# Side-chain swaps in a minibinder against a thioesterase domain-containing protein

The target is a thioesterase domain-containing protein from unclassified Desulfobacterales.

Target sequence, possibly one domain of the protein: MDGFKTRRVIRLKETDGAGVIFFVNYFAFAHETYELFMEEIGYSLGRIIQQESFLLPIVHAESDYHRMLKLEDSITIVLNVSRIGRTSFTVVYDYFLEDEELAATVKTVHVCVDKTTLKKRPIPEELRQALEEYEKA

Starting minibinder sequence: SLFFLALTVKPGEEKVVTVDFDAFGSSSSSDDGVKIKATATITVSRNEEGDLRVVIDIKIYIVKSN

Predicted starting complex, target first:
């Protein structure tokens, strides 16, 4: 599996009491993976909020569920960048079980905006180049 | 809340919810009279086989304090 990876085990707090994951936690896991990824490429969310002239809000997300995750399932979440436009990029999160079965996919679209005006602006070149290292055709 | 919405969506059905919220902590931490608000439109659907799909569209906008 290529891409940026995180691993986790499904815990009781993430389930509906019968041991089946609440579907909203897939988005929470994706966001945690995104935070770690952005930190890895030098653009932690803290740096962006405190020091940069831009923000990267999510404007679209979608998810598809193939198999419900259950308490104590071990998963690997694989992050890839699927598209990099002038002002936006798409991140794809694939949730694999230990046997490499795909349980779910989450996609998010991030738009680069000026921090003050919220108008779209080009992705900074340094950030674009870092994202390109994780782009999958 | 989204958990309950997904539980009520039957095969071949979809339900839409709109949620308004403060973005980037602007309404709680900003002293400059500018607030950043967001509206999420959430669509939860199941195909005829019962497979779940969730789509979230978010609009972000500036609201200035009077």
């Amino acid at each position: 599996m290529d891409g940026f990876k995180t691993r986790r085990v499904i815990r009781l707090k993430e389930t509906d009491g019968a041991g089946v994951i609440f579907f909203v936690n897939y988005f929470a896991f994706a966001h945690e993976t995104y935070e770690l990824f952005m930190e890895e490429i030098g653009y932690s969310l803290g740096r962006i909020i405190q020091q940069e002239s831009f923000l990267l809000p999510i404007v679209h997300a979608e998810s598809d569920y193939h198999r419900m995750l259950k308490l104590e399932d071990s998963i690997t979440i694989v992050l890839n960048v699927s598209r990099i436009g002038r002002t936006s990029f798409t991140v794809v999160y694939d949730y694999f079980l230990e046997d490499e079965e795909l349980a779910a996919t989450v996609k998010t679209v991030h738009v680069c905006v000026d921090k003050t005006t919220l108008k779209k602006r080009p992705i900074p070149e340094e950030l674009r180049q870092a994202l390109e290292e994780y782009e999958k055709a | 809340s989204l958990f309950f919405l997904a539980l009520t969506v039957k095969p071949g059905e979809e339900k839409v919810v709109t949620v308004d919220f403060d973005a980037f902590g602007s309404s709680s931490s900003s002293d400059d009279g500018v607030k950043i608000k967001a509206t999420a439109t959430i669509t939860v659907s199941r195909n005829e086989e019962g497979d779940l799909r969730v789509v979230i569209d978010i609009k972000i906008y500036i609201v200035k304090s009077n």

All structures and binding effects below were predicted, not measured, and may be mistaken.

## 1. F3L/F24P

Against the starting design, the first baseline, F3L/F24P was predicted to be neutral. In the binder's helix, F3 had packed against target D16 and F22, whereas leucine reached only F22. Proline at loop position 24 gave up phenylalanine's contacts with target L55 and P57, and binder I62 lost target T117. These losses cost surprisingly little, and the baseline stood.

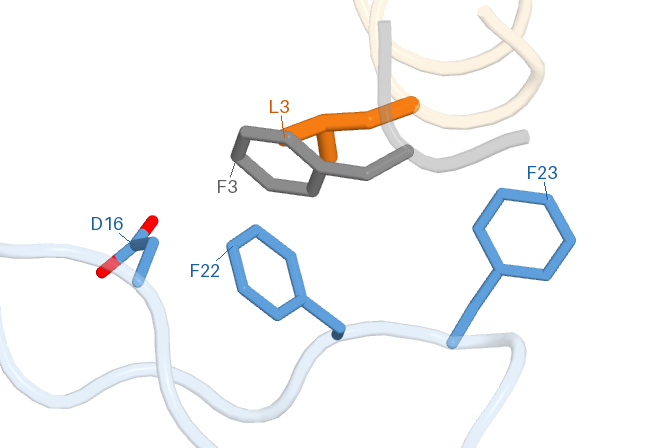
F3L near target D16, F22 and F23, with the old side chain in gray, the new one in orange and target residues in blue. Here and below, any dashes link polar atoms that lie close in one sampled model; the text follows the consensus of the predictions, so the two can differ.

## 2. S27Y/D51K

The calculation favored S27Y/D51K, which became the baseline. Loop residue S27 had made no consistent contact, but tyrosine reached target I49 and K115, whose long side chain offers a ring some nonpolar surface. K51, on the binder's third strand, only grazed target Y65 and H66, while binder I60 gained target L118. Either swap could have supplied the benefit.

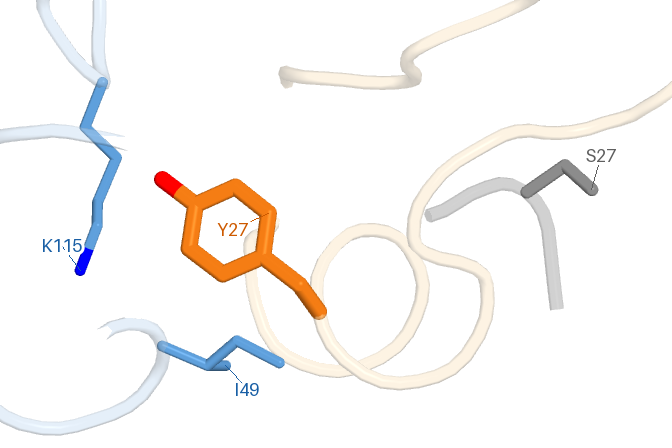
S27Y with target I49 and K115, the old binder superimposed on the new pose.

## 3. R53N/Y61Q

R53N/Y61Q was predicted to be deleterious and was dropped. On the third strand, R53 had formed salt bridges with target E62 and D64. Asparagine hydrogen-bonded to D64 and the S63 backbone, but being short and uncharged, it could not replace the ion pairs, the likely source of the penalty. Binder L52 also lost its backbone hydrogen bond with target Y65. Position 61 brushed target L118 both before and after.

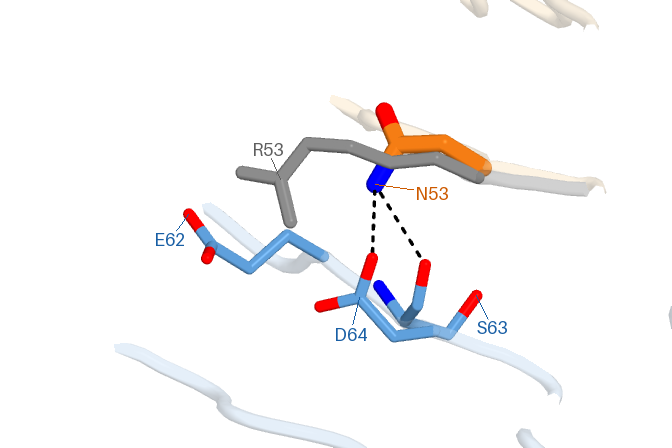
R53N beside target E62, S63 and D64.

## 4. F3L/L52F

F3L/L52F came out neutral in the calculation, leaving the baseline in place. Third-strand residue L52 had packed against target Y65 and bonded to its backbone; phenylalanine leaned on target F23 instead. L3 had no stable contact, and binder L2 and V54 both lost F23. The new ring may have made up for some of that packing.

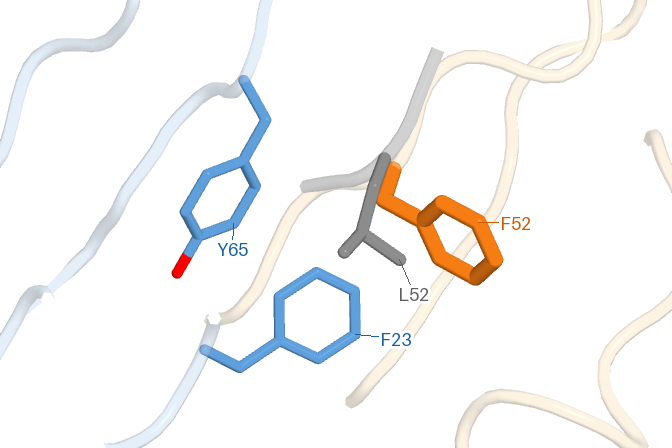
L52F with target F23 and Y65.

## 5. I36M/V55Y

The calculation disfavored I36M/V55Y, so neither swap was kept. Methionine on the second strand retained isoleucine's contact with target L118 and added L55. On the third strand, tyrosine packed against target E62, which valine had only skimmed, and binder I56 gained a backbone hydrogen bond to target H60. However, binder Y27 lost target I49 and binder I60 lost L118, so the new side chains may have disturbed more useful packing than they created.

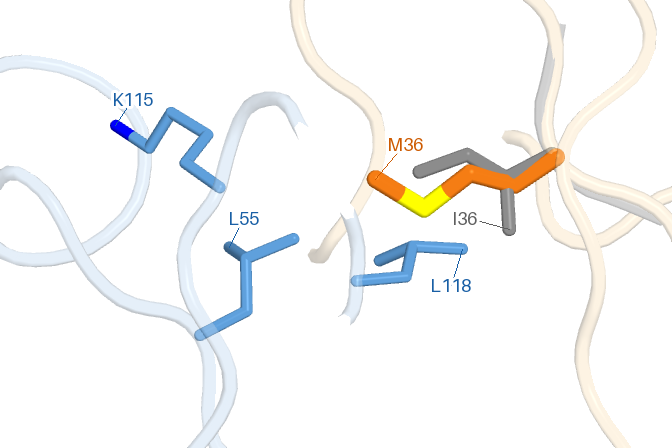
I36M near target L55, K115 and L118.

## 6. L2I/R53S/I62F

This candidate, L2I/R53S/I62F, was predicted to be deleterious and was set aside. Serine traded R53's salt bridges for a hydrogen bond to target D64, echoing candidate 3. There were other suspects, though. I2 lost leucine's contact with target F23, and F62, late in the third strand, held target L118 but not T117. Binder I36 and I60 also came away from L118.

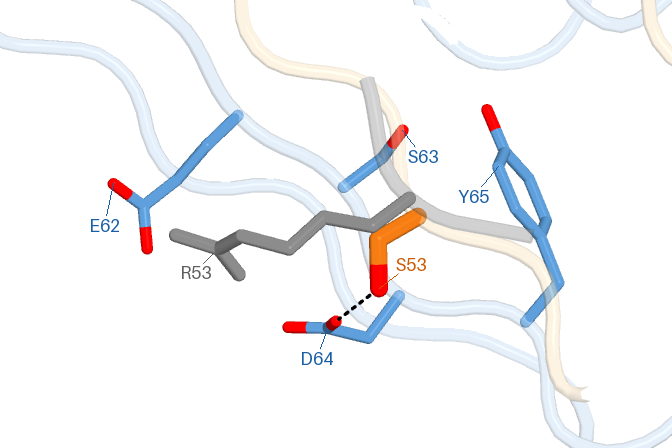
R53S alongside target E62, S63, D64 and Y65.

## 7. F3Y/Y27R/K51E

The predicted effect of F3Y/Y27R/K51E was neutral, and the baseline stayed. Y3 preserved the ring's packing on target D16 and F22 while adding a hydrogen bond to D16. R27 lost tyrosine's contacts with target I49 and K115, and E51, like lysine, scarcely met target Y65 and H66. A gain in the helix may have offset a loss in the loop.

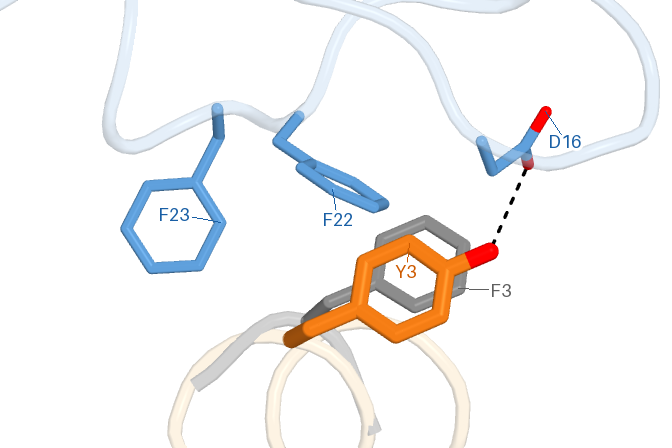
F3Y with target D16, F22 and F23.

## 8. L52R/I62K

L52R/I62K was also predicted to be neutral and was not adopted. R52 kept the backbone hydrogen bond with target Y65 but packed on F23, which binder L2 lost. K62 preserved isoleucine's contacts with target T117 and L118 and bonded to the T116 backbone. Arginine and lysine have long hydrocarbon stems, which probably let them stand in for aliphatic residues.

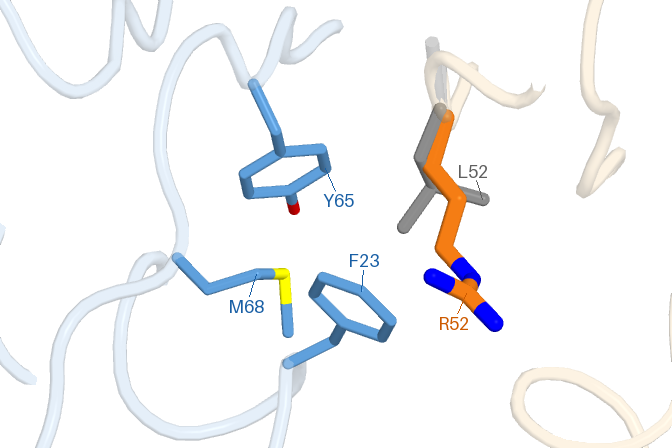
L52R near target F23, Y65 and M68.

## 9. F3G/I62L

F3G/I62L was predicted to be beneficial and became the new baseline. Glycine gave up F3's packing on target D16 and F22, retaining only a light touch on F22 and F23. L62 met target T117 and L118 just as isoleucine had, and second-strand residue V44 gained target F23. Removing the ring may have let the binder settle differently, but the contacts did not clearly explain the gain.

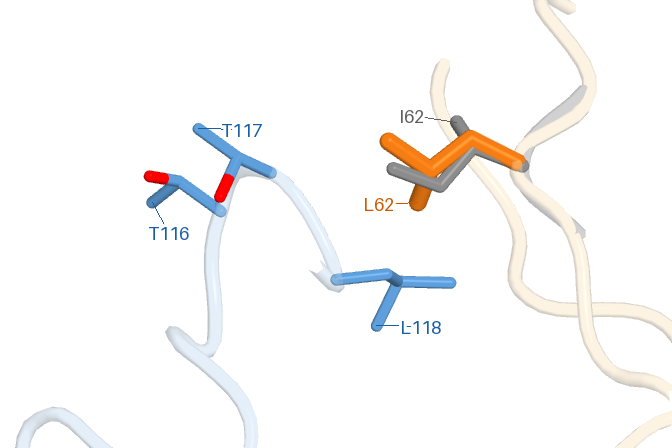
I62L beside target T116, T117 and L118.

## 10. F24Y/R53I/I58V

F24Y/R53I/I58V was disfavored by the calculation and discarded. Y24 packed on target I49, L55 and P57, as phenylalanine had. Isoleucine at 53 lost the salt bridges to target E62 and D64, while the shorter V58 kept its backbone bond and packing with target V59 but no longer reached target I58. Every candidate that removed R53 had fared worse, suggesting that its charge mattered, although it was never swapped alone.

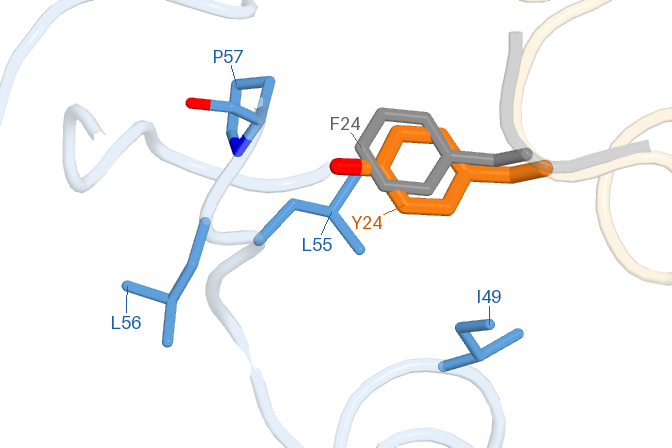
F24Y against target I49, L55, L56 and P57.

## 11. G3L/K51D

The calculation disfavored G3L/K51D, and the baseline was retained. Leucine restored packing on target F22, and target F23 exchanged binder V44 for L52. D51 only brushed target Y65, losing lysine's faint contact with H66. An acid near target D64 could be unfavorable, but K51E had been tolerated in candidate 7, so the cause remained unclear.

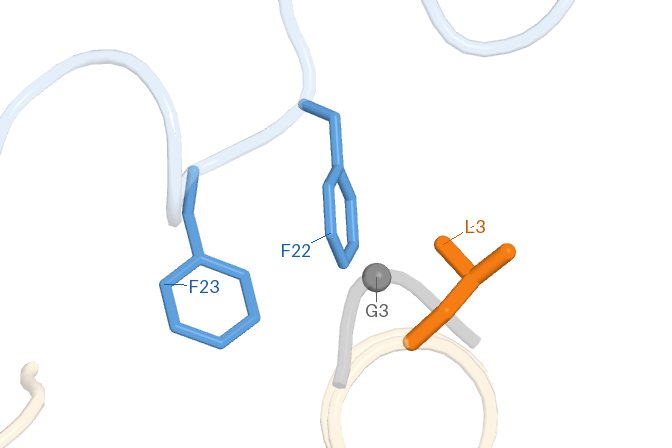
G3L next to target F22 and F23.

## 12. V16T/K59E

V16T/K59E was neutral by prediction and was not carried forward. Neither position 16, on the binder's first strand, nor position 59, on its third, engaged the target consistently before or after. That probably explains why even a charge reversal went unnoticed.

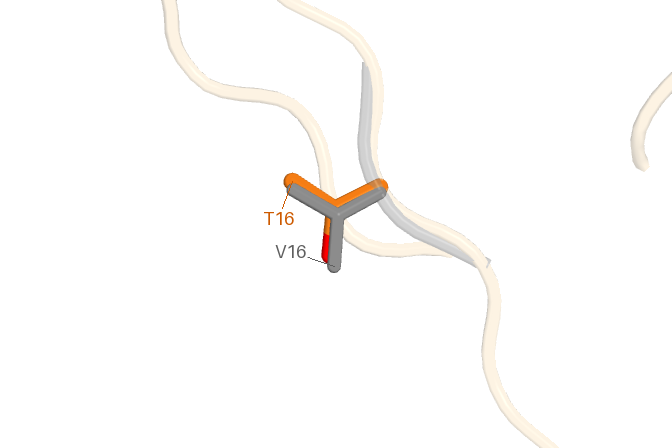
V16T, with no target residue close enough to be drawn.

## 13. G3L/D57A

G3L/D57A was predicted to be strongly deleterious and was rejected. L3 again packed on target F22, and binder L52 gained target F23. In the middle of the third strand, D57 had hydrogen-bonded to target H60, whereas alanine had no polar group to offer and merely grazed V59 and H60. Candidate 11 shared G3L and suffered less, which pointed toward the lost aspartate–histidine bond without isolating it.

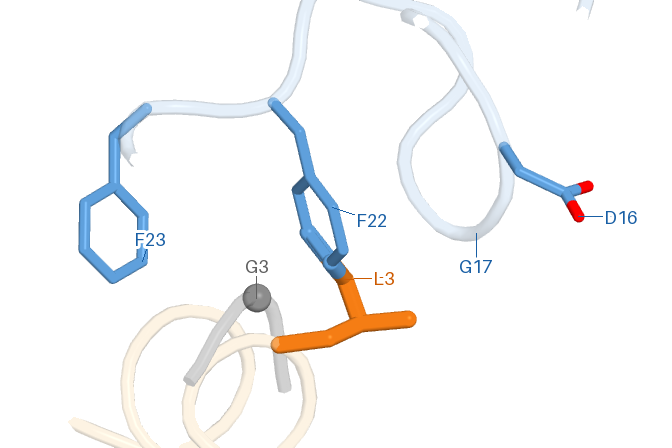
G3L near target D16, G17, F22 and F23.

## 14. V54L/I56S/D57A

The calculation strongly disfavored V54L/I56S/D57A, and the baseline held. No reliable bound arrangement emerged, so only the old contacts could be read. Binder V54 had packed on target F23, F27 and Y65, and I56 on F27, while their backbones paired with target S63 and A61. Serine removed hydrophobic bulk, leucine lacked valine's strand-favoring β-branch, and D57's bonding group was gone again. Together these plausibly undermined the strand pairing.

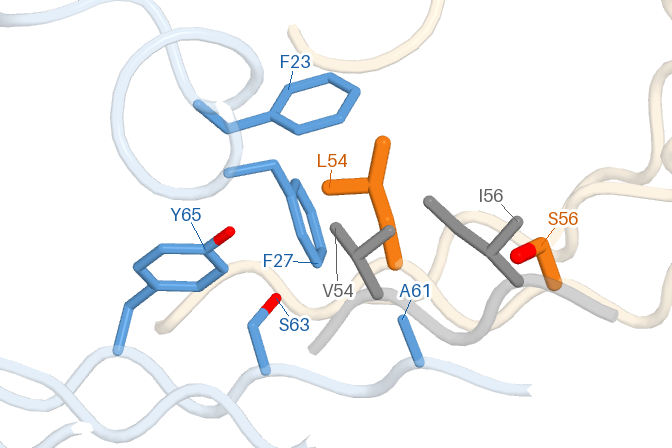
V54L and I56S with target F23, F27, A61, S63 and Y65, the variant superimposed on the earlier design's pose.

## 15. F24M/V44P

For F24M/V44P, the predicted effect was severely deleterious, and both swaps were dropped. This complex could not be modelled with confidence either. Binder F24 had covered target I49, L55 and P57, and V44 had touched target F23. Because candidate 1 tolerated losing F24, V44P was the likelier cause: proline lacks an amide hydrogen and could have disrupted the binder's own sheet.

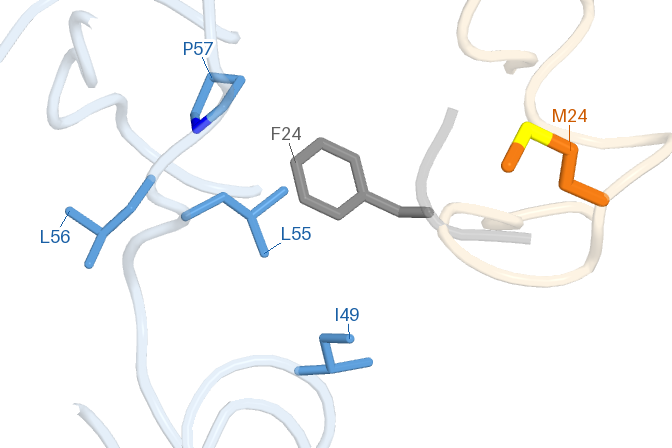
F24M with target I49, L55, L56 and P57, the variant superimposed on the earlier design's pose.

## 16. G3Q/V54I/I60Y

G3Q/V54I/I60Y was favored by the calculation and took over as the baseline. Where glycine had made little contact, glutamine hydrogen-bonded to target D16 and the backbones of I21 and F23, and packed on F22 and F23. Its amide, both donor and acceptor, seemed well suited to this partly polar spot.

I54 kept valine's contacts and β-branching. On the same strand, Y60 gave up target L118 but kept P57, added packing on target I58 and V59, and bonded to that I58's backbone. Target F23 exchanged binder V44 for L52. The credit could not be divided among the swaps.

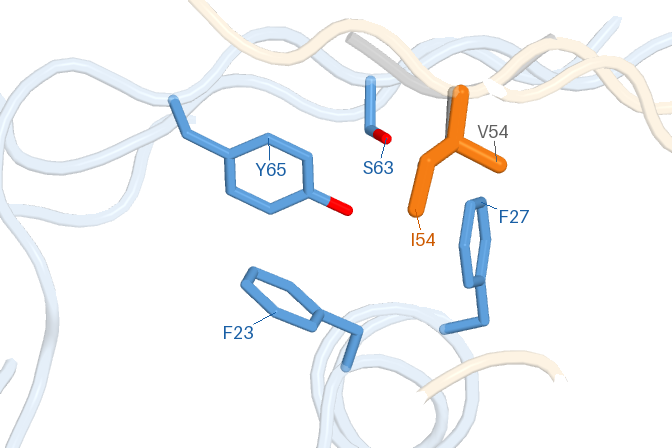
V54I among target F23, F27, S63 and Y65.

## 17. G25L/S26G/I36L

G25L/S26G/I36L was predicted to be neutral, so the baseline remained. In the loop, previously unengaged position 25 now packed on target P57, and G26 skimmed target I49 and L55, but binder F24 lost L55 and P57. L36 loosened its contact with target L118, while binder Y27 gained T116 and L118. Binder I58 lost target I58, and L52 regained its backbone bond with target Y65. Gains and losses apparently balanced.

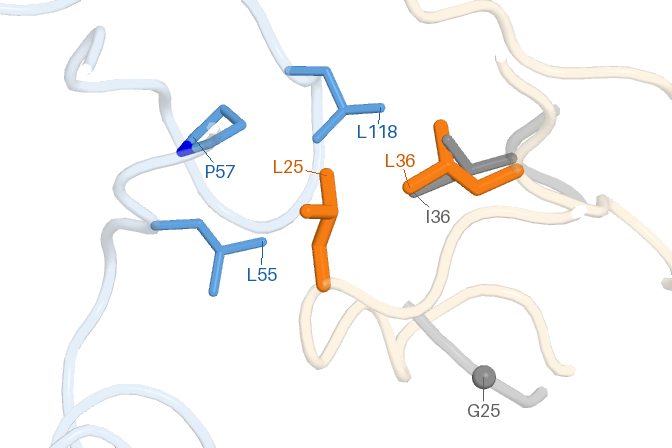
G25L and I36L with target L55, P57 and L118, the old binder superimposed on the new pose.

## 18. A6V/S26G

The calculation found A6V/S26G neutral, and it was not kept. Valine in the helix packed on target F23 as alanine had, and position 26 stayed out of contact. Binder Q3 lost its packing on F23, and K51 lost a hydrogen bond it had acquired with target H66. The extra bulk at position 6 brought no evident advantage.

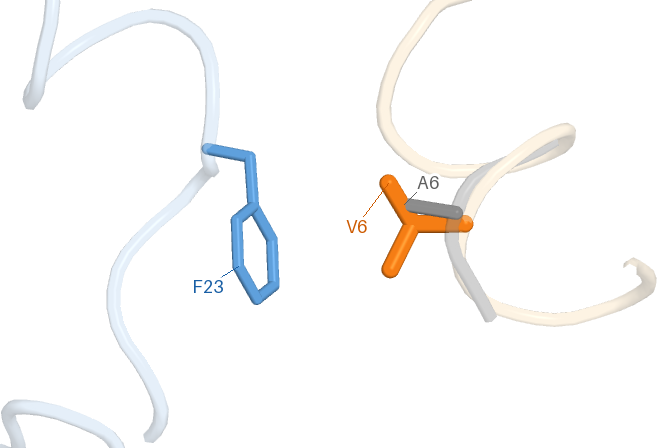
A6V beside target F23.

## 19. G25L/S26G

G25L/S26G had a neutral predicted effect and left the baseline unchanged. L25 took over target L55 and P57, G26 brushed target I49, and binder F24 lost all of these contacts. One hydrophobic residue had seemingly replaced another on the same patch. Binder L52 again bonded to the backbone of target Y65. The similar outcome of candidate 17 suggested that I36L mattered little.

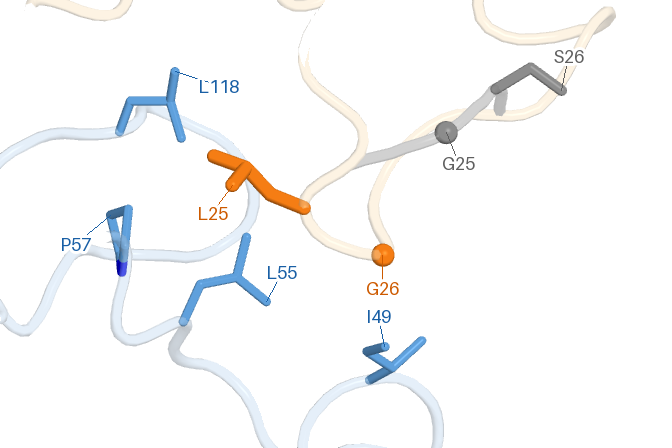
G25L and S26G with target I49, L55, P57 and L118, the old binder superimposed on the new pose.

## The final design and what this target wants

The best design was candidate 16, which carried F3Q/S27Y/D51K/V54I/I60Y/I62L relative to the start. It was strongly favored over the starting design by the calculation, and its interface was predicted with confidence.

Final sequence: SLQFLALTVKPGEEKVVTVDFDAFGSYSSSDDGVKIKATATITVSRNEEGKLRIVIDIKYYLVKSN

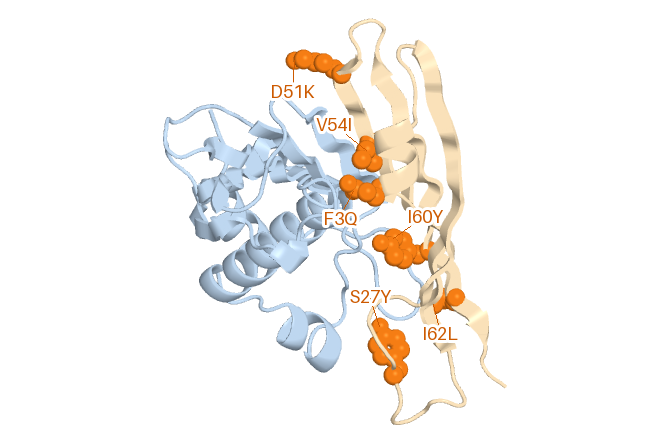
The final complex, with the target in pale blue, the binder in pale orange and the side chains that differ from the start as orange spheres.

Above all, the predictions favored a binder strand paired with the target's strand, through backbone bonds from binder 54, 56 and 58 to target S63, A61 and V59. These positions suited β-branched hydrophobic residues, with isoleucine at each in the best design: 54 and 56 covered target F27, and 54 also reached F23 and Y65. The intervening positions suited polar partners, namely arginine at 53 for target E62 and D64, and aspartate at 57 for target H60.

Around that strand, the favored design placed glutamine at 3 for target D16 and the nearby backbone, and nonpolar residues at 2, 6 and 52 against target F23. Tyrosine at 60 supplied packing and a hydrogen bond around target P57 to V59, and leucine at 62 met target T117 and L118. Positions 52 and 62 also tolerated long, basic side chains. The loop could cover target L55 and P57 from either 24 or 25, with no clear preference.

Since the swaps always came in groups, the warnings are inferences. The predictions argued against replacing R53 with an uncharged residue, stripping D57 to alanine, putting a small polar residue at 56, or placing proline in the strand at 44. They also gave no reason to add bulk for its own sake, since new contacts often came at the expense of existing ones.